Engineer: A tyrosine stands out on a loop of this site, with an arginine beside it and aspartates nearby. The protein is a ricin B lectin domain-containing protein from Cellulomonas, and the design is a 71-residue minibinder.

Target: MLSLGTSSRAQVAPGYWEVRNRQTSECLTVKDALPYHAADVRVAWCAGGVHQGWRLDPVGDEYYQVRVLHTGMCLDVAYRGTTNGSDVIQGVCQPTWKQTSYNQHWKLVAVDGHFLLVPRHAQGMCLDKDGWGDAIIWTCDANKWWQQWSFS

Starting binder: QESEEEREAREERKRYRQAYEVMMEHVEEVLKAENEEEFVKKMKEILEKRGLPVDIEELKLFYEIVKEQLQ

A model of the two together, with the target as the first chain:
């Protein structure tokens, strides 16, 4: 199990962490705590909400499902997108053994005390945000703070 | 400042979001279809007619989700 966060700040709930963007200090958030599949994921002010708490569930090969507390659903690259700006959503977690679920599997790559989150289905892509705060994937750039996340 | 690539990507995301909205607007087609294949075929026609993107695996997933929630 990857050891996450050494911050003294409290978890959102046991085993659930806020995922903070290095550039903006905002937290990965299911928009409006919406309860359904395909609800948007974005960054927003960190408030310790149930829609801002994320748990890493190992799925093998150093990949994890990243599950949000309020629904138990997965951080999901919508439509299994593989291009710059593909959307990231809350998605119903699919059976982990199916290759078509790889858009819900994430690897953490350490960089400067933070992590890049790399979706299994799209080599060379990283969790990012756009200028409007929406969560997306984009070509990995280890120097881009928008792609660097910490768990606390 | 948003680059042209970023702007184009954001516009493409809007097209996919619109496609999903159309699927939600036609949720009753799940109830009418005799099976998943019939739903997928019908929904694909609707999306194509509107010039919206089609993803067969997402159509199948949508069918499954709606069927489970309506049972």
């Amino acid at each position: 199990m990857l050891s996450l966060g050494t911050s003294s700040r409290a978890q959102v709930a046991p085993g659930y962490w806020e995922v903070r963007n290095r550039q903006t200090s905002e937290c990965l958030t299911v928009k409006d705590a919406l309860p359904y599949h395909a609800a948007d994921v974005r960054v927003a002010w960190c408030a310790g909400g149930v829609h801002q708490g994320w748990r890493l569930d190992p799925v093998g090969d150093e990949y994890y499902q990243v599950r949000v507390l309020h629904t138990g659903m997965c951080l999901d690259v919508a439509y299994r997108g593989t291009t710059n700006g593909s959307d990231v959503i809350q998605g119903v977690c699919q059976p982990t053994w199916k290759q078509t679920s790889y858009n819900q599997h994430w690897k953490l790559v350490a960089v400067d005390g933070h992590f890049l989150l790399v979706p299994r289905h799209a080599q060379g892509m990283c969790l990012d945000k756009d200028g409007w705060g929406d969560a997306i994937i984009w070509t990995c750039d280890a120097n881009k703070w928008w792609q660097q996340w910490s768990f606390s | 400042q948003e680059s042209e690539e970023e702007r184009e990507a954001r516009e493409e995301r809007k097209r996919y979001r619109q496609a999903y909205e159309v699927m939600m607007e036609h949720v009753e087609e799940v109830l009418k279809a005799e099976n998943e294949e019939e739903f997928v075929k019908k929904m694909k026609e609707i999306l194509e007619k509107r010039g919206l993107p089609v993803d067969i695996e997402e159509l199948k997933l949508f069918y499954e989700i709606v069927k489970e929630q309506l049972q």

How do they meet?

Analyst: Every structure and change in binding here is computed, not measured. The binder's helix 1 runs from target Trp138 past the aspartates to that tyrosine, Tyr79. A binder loop and helix 3 face target Tyr79, Arg80 and His37.

Engineer: What does Y16I/M23Q do?

Analyst: It is predicted to strengthen binding and becomes the parent sequence. In helix 1, Ile16 still rests against target Tyr79 but loses a backbone hydrogen bond to it, while Gln23 only grazes it, as methionine did. Binder Tyr20 trades target His37 for Tyr79 and Ile89, and binder Pro53 gains a backbone hydrogen bond to Tyr79. The smaller isoleucine may let its neighbours settle closer, though neither mutation is tested alone.

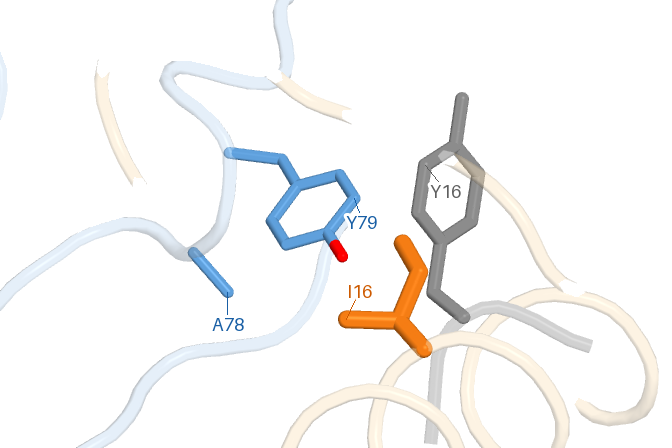
Y16I beside target Ala78 and Tyr79, with the old side chain gray, the new one orange and target residues blue. Only one of the repeated predictions is pictured each time, with dashes for its possible hydrogen bonds; a bond that most other predictions lack is treated as absent in the text.

Engineer: And P53V/D55E/E57D/I65M?

Analyst: Computed binding drops sharply, so the parent sequence stays. In the parent, binder loop residues Pro53 and Asp55 flank target Tyr79, Asp55 and Glu57 meet target Arg80, and Ile65 touches target His37 and Val92. The variant has no reliable placement, leaving the cause open.

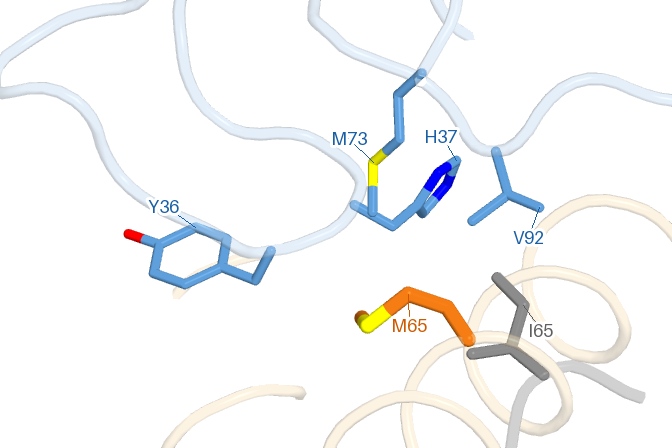
I65M among target Tyr36, His37, Met73 and Val92.

Engineer: What about A9E/I65L?

Analyst: The pair is predicted to weaken binding greatly and is dropped. No dependable complex emerges. Binder Ala9 lies against target Gly85, where glutamate may not fit, but leucine could also alter helix 3's fit against target His37 and Val92.

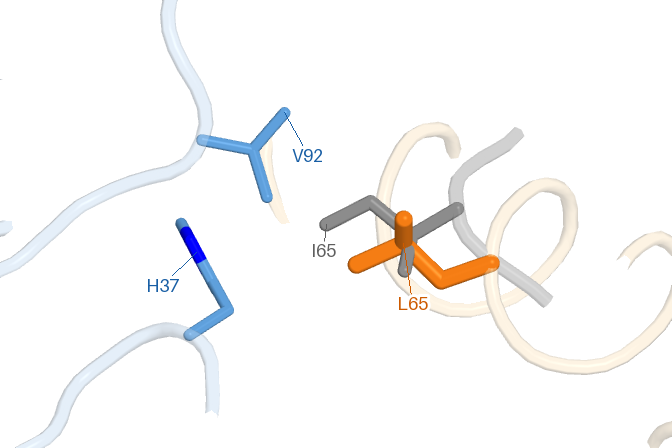
I65L beside target His37 and Val92.

Engineer: How does M24T/E28K/D55N/E68A fare?

Analyst: Computed binding falls steeply, and the parent sequence stands. Of these binder residues, only Asp55 has steady target contacts, including a salt bridge to Arg80. The others might affect the binder's fold, but the uncertain pose cannot tell us.

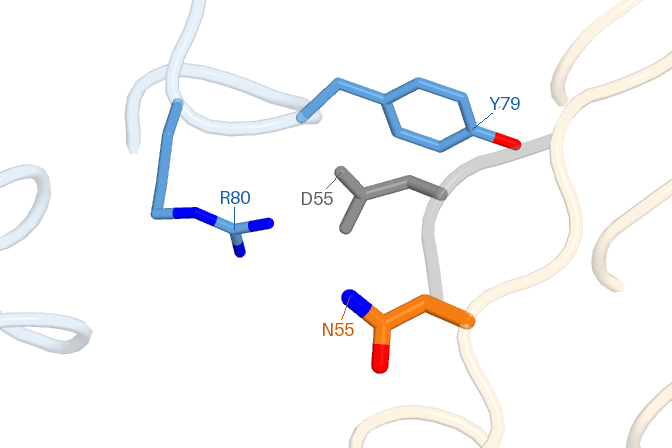
D55N near target Tyr79 and Arg80, overlaid on the parent's pose.

Engineer: What happens with A9K/R13F?

Analyst: Predicted binding is far weaker, so neither is kept. Binder Arg13 pairs with target Asp130 and Asp134 and hydrogen-bonds to the Gly85 backbone. Phenylalanine can do neither, and lysine at 9 may crowd Gly85. Both explanations are inferences, since the variant cannot be placed reliably.

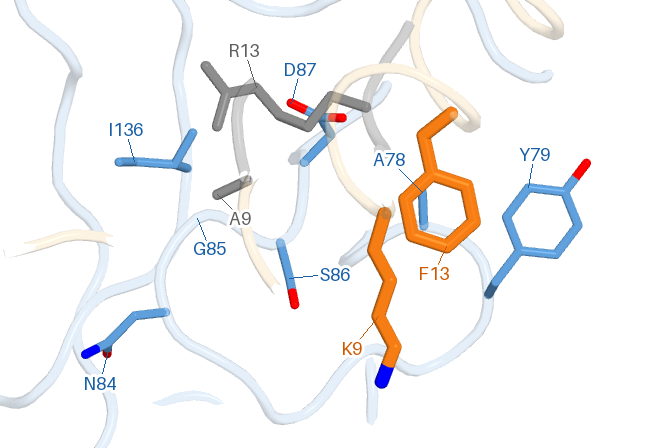
R13F and A9K near target Asn84, Gly85, Asp87 and Ile136.

Engineer: And E5V/E58G?

Analyst: These are predicted to weaken binding severely and are discarded. The binder loses the side chains that hydrogen-bond to target Asn84 and His37, respectively, and glycine may loosen helix 3. The model settles on no clear arrangement.

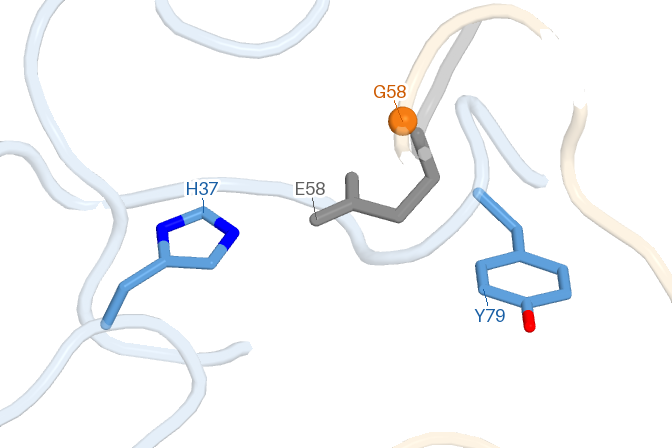
E58G near target His37 and Tyr79, overlaid on the parent's pose.

Engineer: Where does A9Y/Y20K lead?

Analyst: To a large fall in computed binding, leaving the parent sequence unchanged. Binder Tyr20 nestles among target Ala38, Tyr79 and Ile89, a largely nonpolar patch that probably suits a ring better than lysine. Bulk at position 9 is another suspect, and there is no trustworthy pose to separate them.

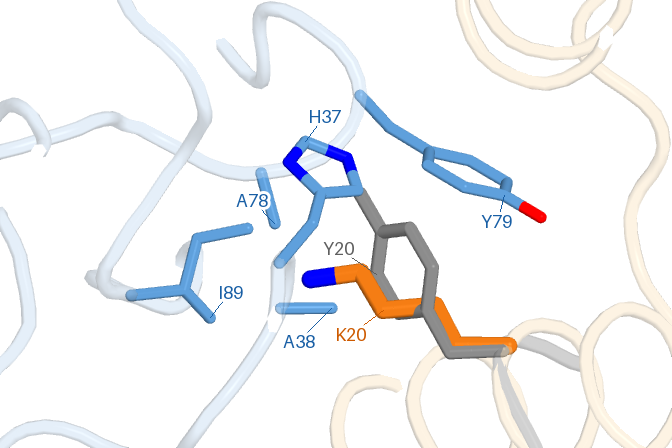
Y20K near target Ala38, Tyr79 and Ile89, overlaid on the parent's pose.

Engineer: What about Y20R/V54I?

Analyst: Computed binding goes down a long way, and the pair is set aside. Binder Arg20 keeps target Ala38 but loses Tyr79 and Ile89, and binder Pro53 loses its hydrogen bond. Ile54 skims Tyr79 just as valine did, so the missing ring seems the likelier cause.

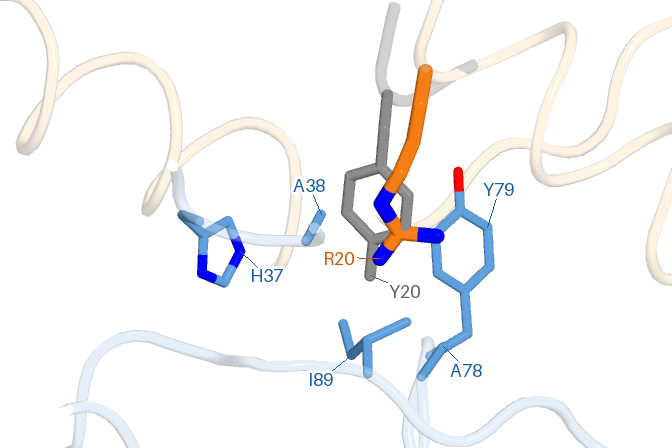
Y20R with target Ala38, Tyr79 and Ile89.

Engineer: How about E8K/V30A/D55N/L61D?

Analyst: This set is predicted to strengthen binding and becomes the parent sequence. Binder Asn55 gives up the salt bridge to target Arg80 and hydrogen-bonds to the Tyr79 backbone, as Tyr20 now does too. In helix 3, Asp61 replaces leucine's contact with target His37 with a salt bridge to Arg80. Binder Glu58 joins it, losing its hydrogen bond to His37. Lys8 and Ala30 make no lasting contact. Moving the negative charge along plausibly serves both Arg80 and Tyr79, but no mutation earns the credit alone.

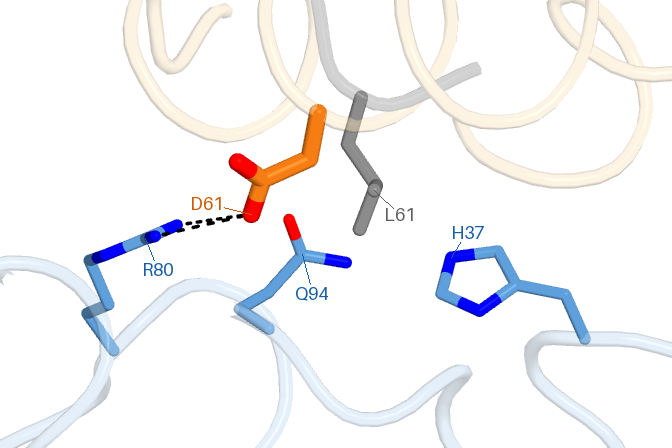
L61D with target His37, Arg80 and Gln94.

Engineer: What does V27A/Q69M do?

Analyst: Computed binding goes up, and this is the new parent sequence. Neither position steadily touches the target before or after, so direct contacts don't explain it. Elsewhere, binder Arg13 regains a salt bridge to target Asp134, and binder Gln23 hydrogen-bonds to target Tyr79, perhaps through a shift in helix packing.

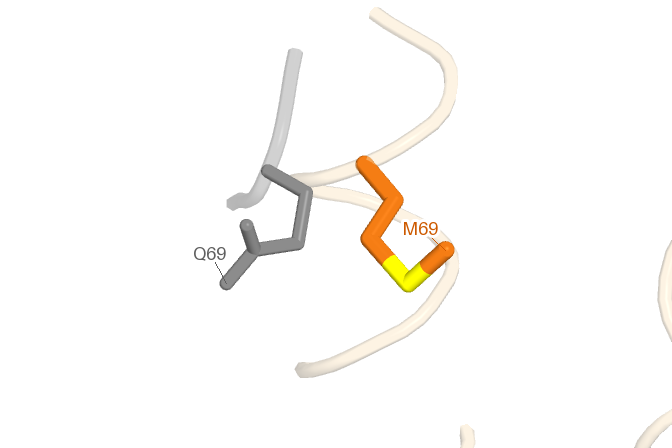
Q69M, with no target residue close enough to draw.

Engineer: And N55T/E58Q?

Analyst: They are predicted to weaken binding substantially and are not retained. Binder Thr55 loses hold of target Tyr79, and neutral Gln58 loses the salt bridge to target Arg80. Binder Tyr20 and Pro53 also lose their hydrogen bonds to Tyr79, suggesting these contacts support one another. Binder Met69 newly reaches target His37 and Val92, apparently without compensating.

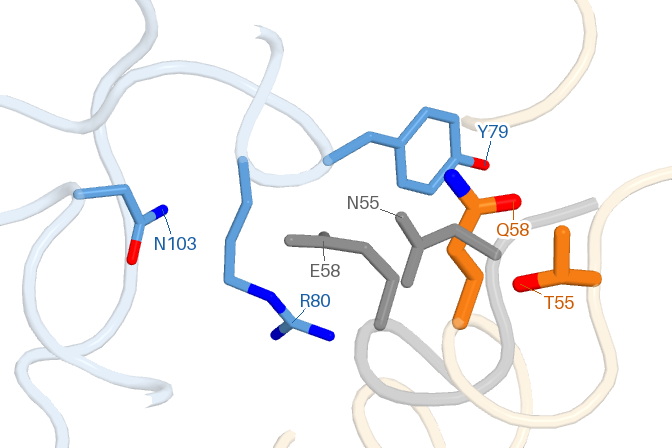
E58Q and N55T near target Tyr79, Arg80 and Asn103.

Engineer: What comes of E5Q/P53K/N55F/E58L?

Analyst: Predicted binding falls far below that of the parent sequence, which stays. Phenylalanine and leucine cannot reproduce the polar links to target Tyr79 and Arg80, lysine may reshape the binder loop, and Gln5 removes a charge near target Asn84. With no credible pose, these remain possibilities.

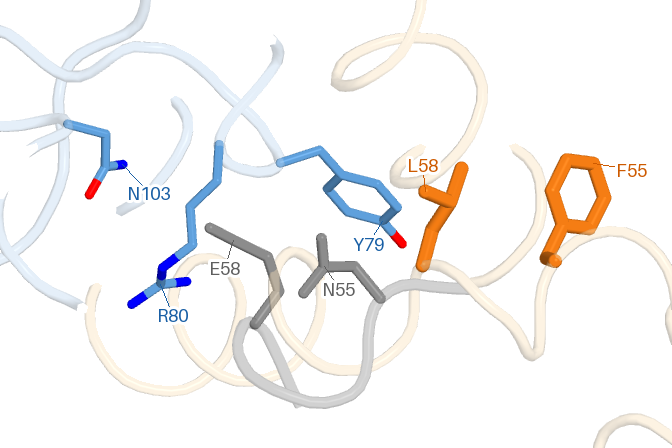
E58L and N55F near target Tyr79 and Arg80, overlaid on the parent's pose.

Engineer: And R13Y/I16A/Y20K/E57R?

Analyst: Computed binding plunges, so none carries forward. The pose is unresolved, but the binder loses Arg13's charge by the target aspartates, plus Ile16's bulk and Tyr20's ring by target Tyr79. Arg57 may also repel target Arg80.

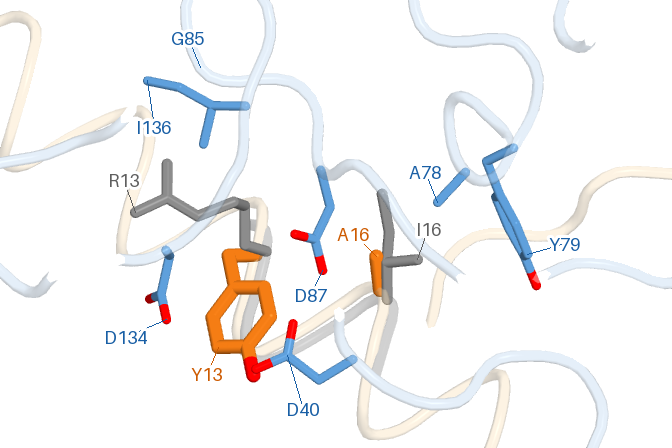
R13Y and I16A near target Tyr79, Asp87 and Asp134, overlaid on the parent's pose.

Engineer: How does E5D/N55Y do?

Analyst: It is predicted to weaken binding markedly and is left behind. Binder Asp5, shorter than glutamate, loses target Asn84 and Trp138. Binder Tyr55 leans on target Tyr79 and Arg80 but lacks asparagine's hydrogen bond to the backbone. Either loss could matter.

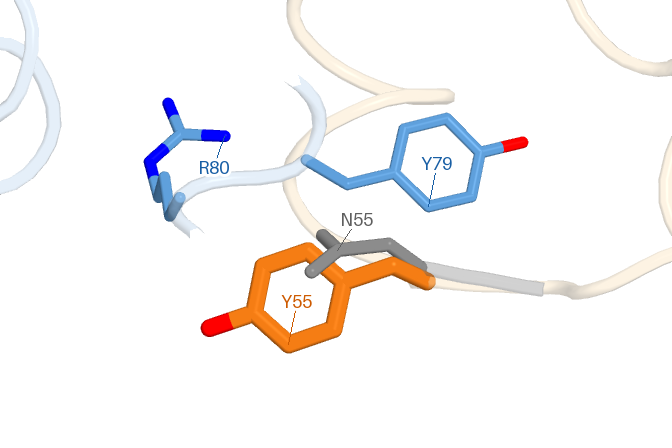
N55Y against target Tyr79 and Arg80.

Engineer: What about I16Y/Q23M/E28K/M69Q?

Analyst: Computed binding goes down heavily, and the parent sequence holds. Positions 16, 23 and 69 revert to their starting residues, while Lys28 stays clear of the target. Binder Tyr16 still touches target Tyr79, but the hydrogen bonds to it from binder positions 20, 23 and 53 vanish. That fits the idea that a ring at 16 hinders its neighbours, without isolating it.

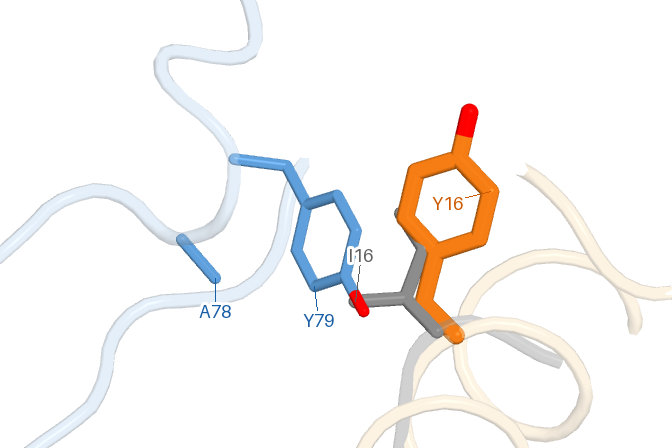
I16Y beside target Ala78 and Tyr79.

Engineer: And E5R/R10Y?

Analyst: This pair is predicted to weaken binding and is not kept. Binder Arg5 only brushes target Asn84 and Trp138, losing the hydrogen bond. Tyr10 gives up arginine's contact with target Trp132, and binder Glu6 slips off Trp138. This end of helix 1 seems less well seated.

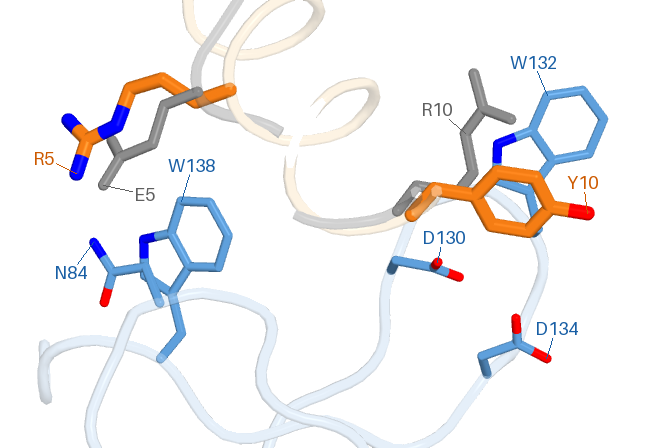
E5R and R10Y near target Asn84, Trp132, Asp134 and Trp138.

Engineer: What does R13H/R17Y do?

Analyst: Predicted binding weakens drastically, so the arginines stay. Binder Arg17 forms salt bridges with target Asp40, Asp87 and Asp134, whereas Tyr17 makes no stable contact. His13 hydrogen-bonds to the target backbone at Gly85 and Asp87 but loses the salt bridges to Asp130 and Asp134. The acidic patch probably needs positive partners.

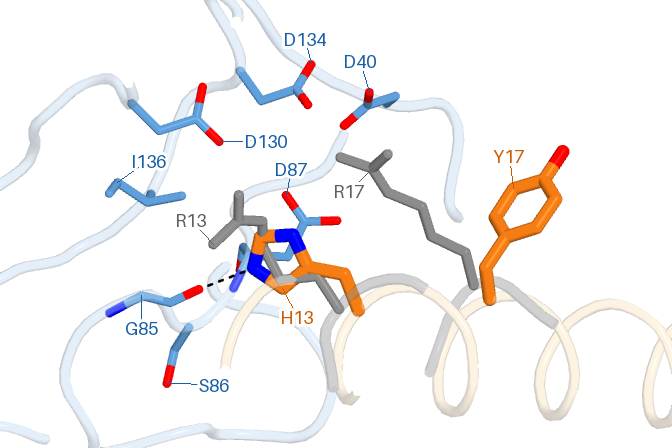
R13H and R17Y facing target Asp40, Asp87, Asp130 and Asp134.

Engineer: And E5D/A9M/R17Y/D61F?

Analyst: Computed binding is much lower, and the set is dropped. Binder Tyr17 hydrogen-bonds to target Asp40 and Asp87 here, but offers no charge. Phe61 touches target Val92 and Gln94 without pairing with Arg80. Met9 reaches target Asn84 and Trp138 while binder Asp5 and Glu6 lose contact, and Arg13 loses its hydrogen bond to target Gly85. The new packing apparently cannot replace what is lost.

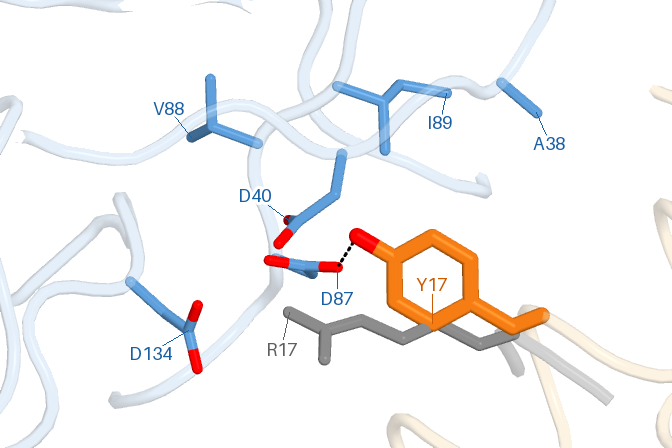
R17Y among target Asp40, Asp87, Ile89 and Asp134.

Engineer: Which design comes out best?

Analyst: The one combining Y16I/M23Q, E8K/V30A/D55N/L61D and V27A/Q69M. It is predicted to bind far more strongly than the start, with a confidently modelled interface.

Final binder: QESEEERKAREERKRIRQAYEVQMEHAEEALKAENEEEFVKKMKEILEKRGLPVNIEELKDFYEIVKEMLQ

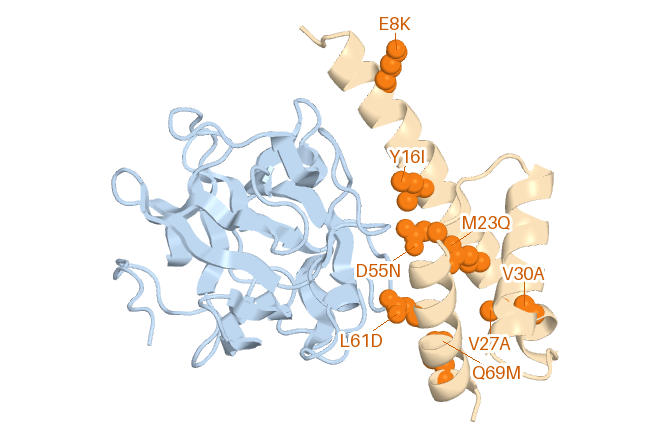
The final complex, with the target pale blue, the binder pale orange and side chains that differ from the start as orange spheres.

Engineer: What does this target want from a binder?

Analyst: The predictions favor surrounding target Tyr79: isoleucine at binder position 16, a tyrosine ring at 20, and hydrogen bonds from Tyr20, Gln23, Asn55 and the Pro53 backbone. They also favor matched charges, with binder Arg13 and Arg17 facing the target aspartates, and Glu58 and Asp61 facing target Arg80. At the edges, binder Glu5 reaches target Asn84 and Trp138, Arg10 rests on Trp132, a small Ala9 fits against Gly85, and Ile65 covers His37 and Val92.

They disfavor rings in place of those arginines, positive charge at 20, larger residues at 9, and losing the reach of Glu5, the amide at 55 or the acids in helix 3 that pair with Arg80. Every round combines mutations, so these predicted preferences are firmer as a pattern than at any single position.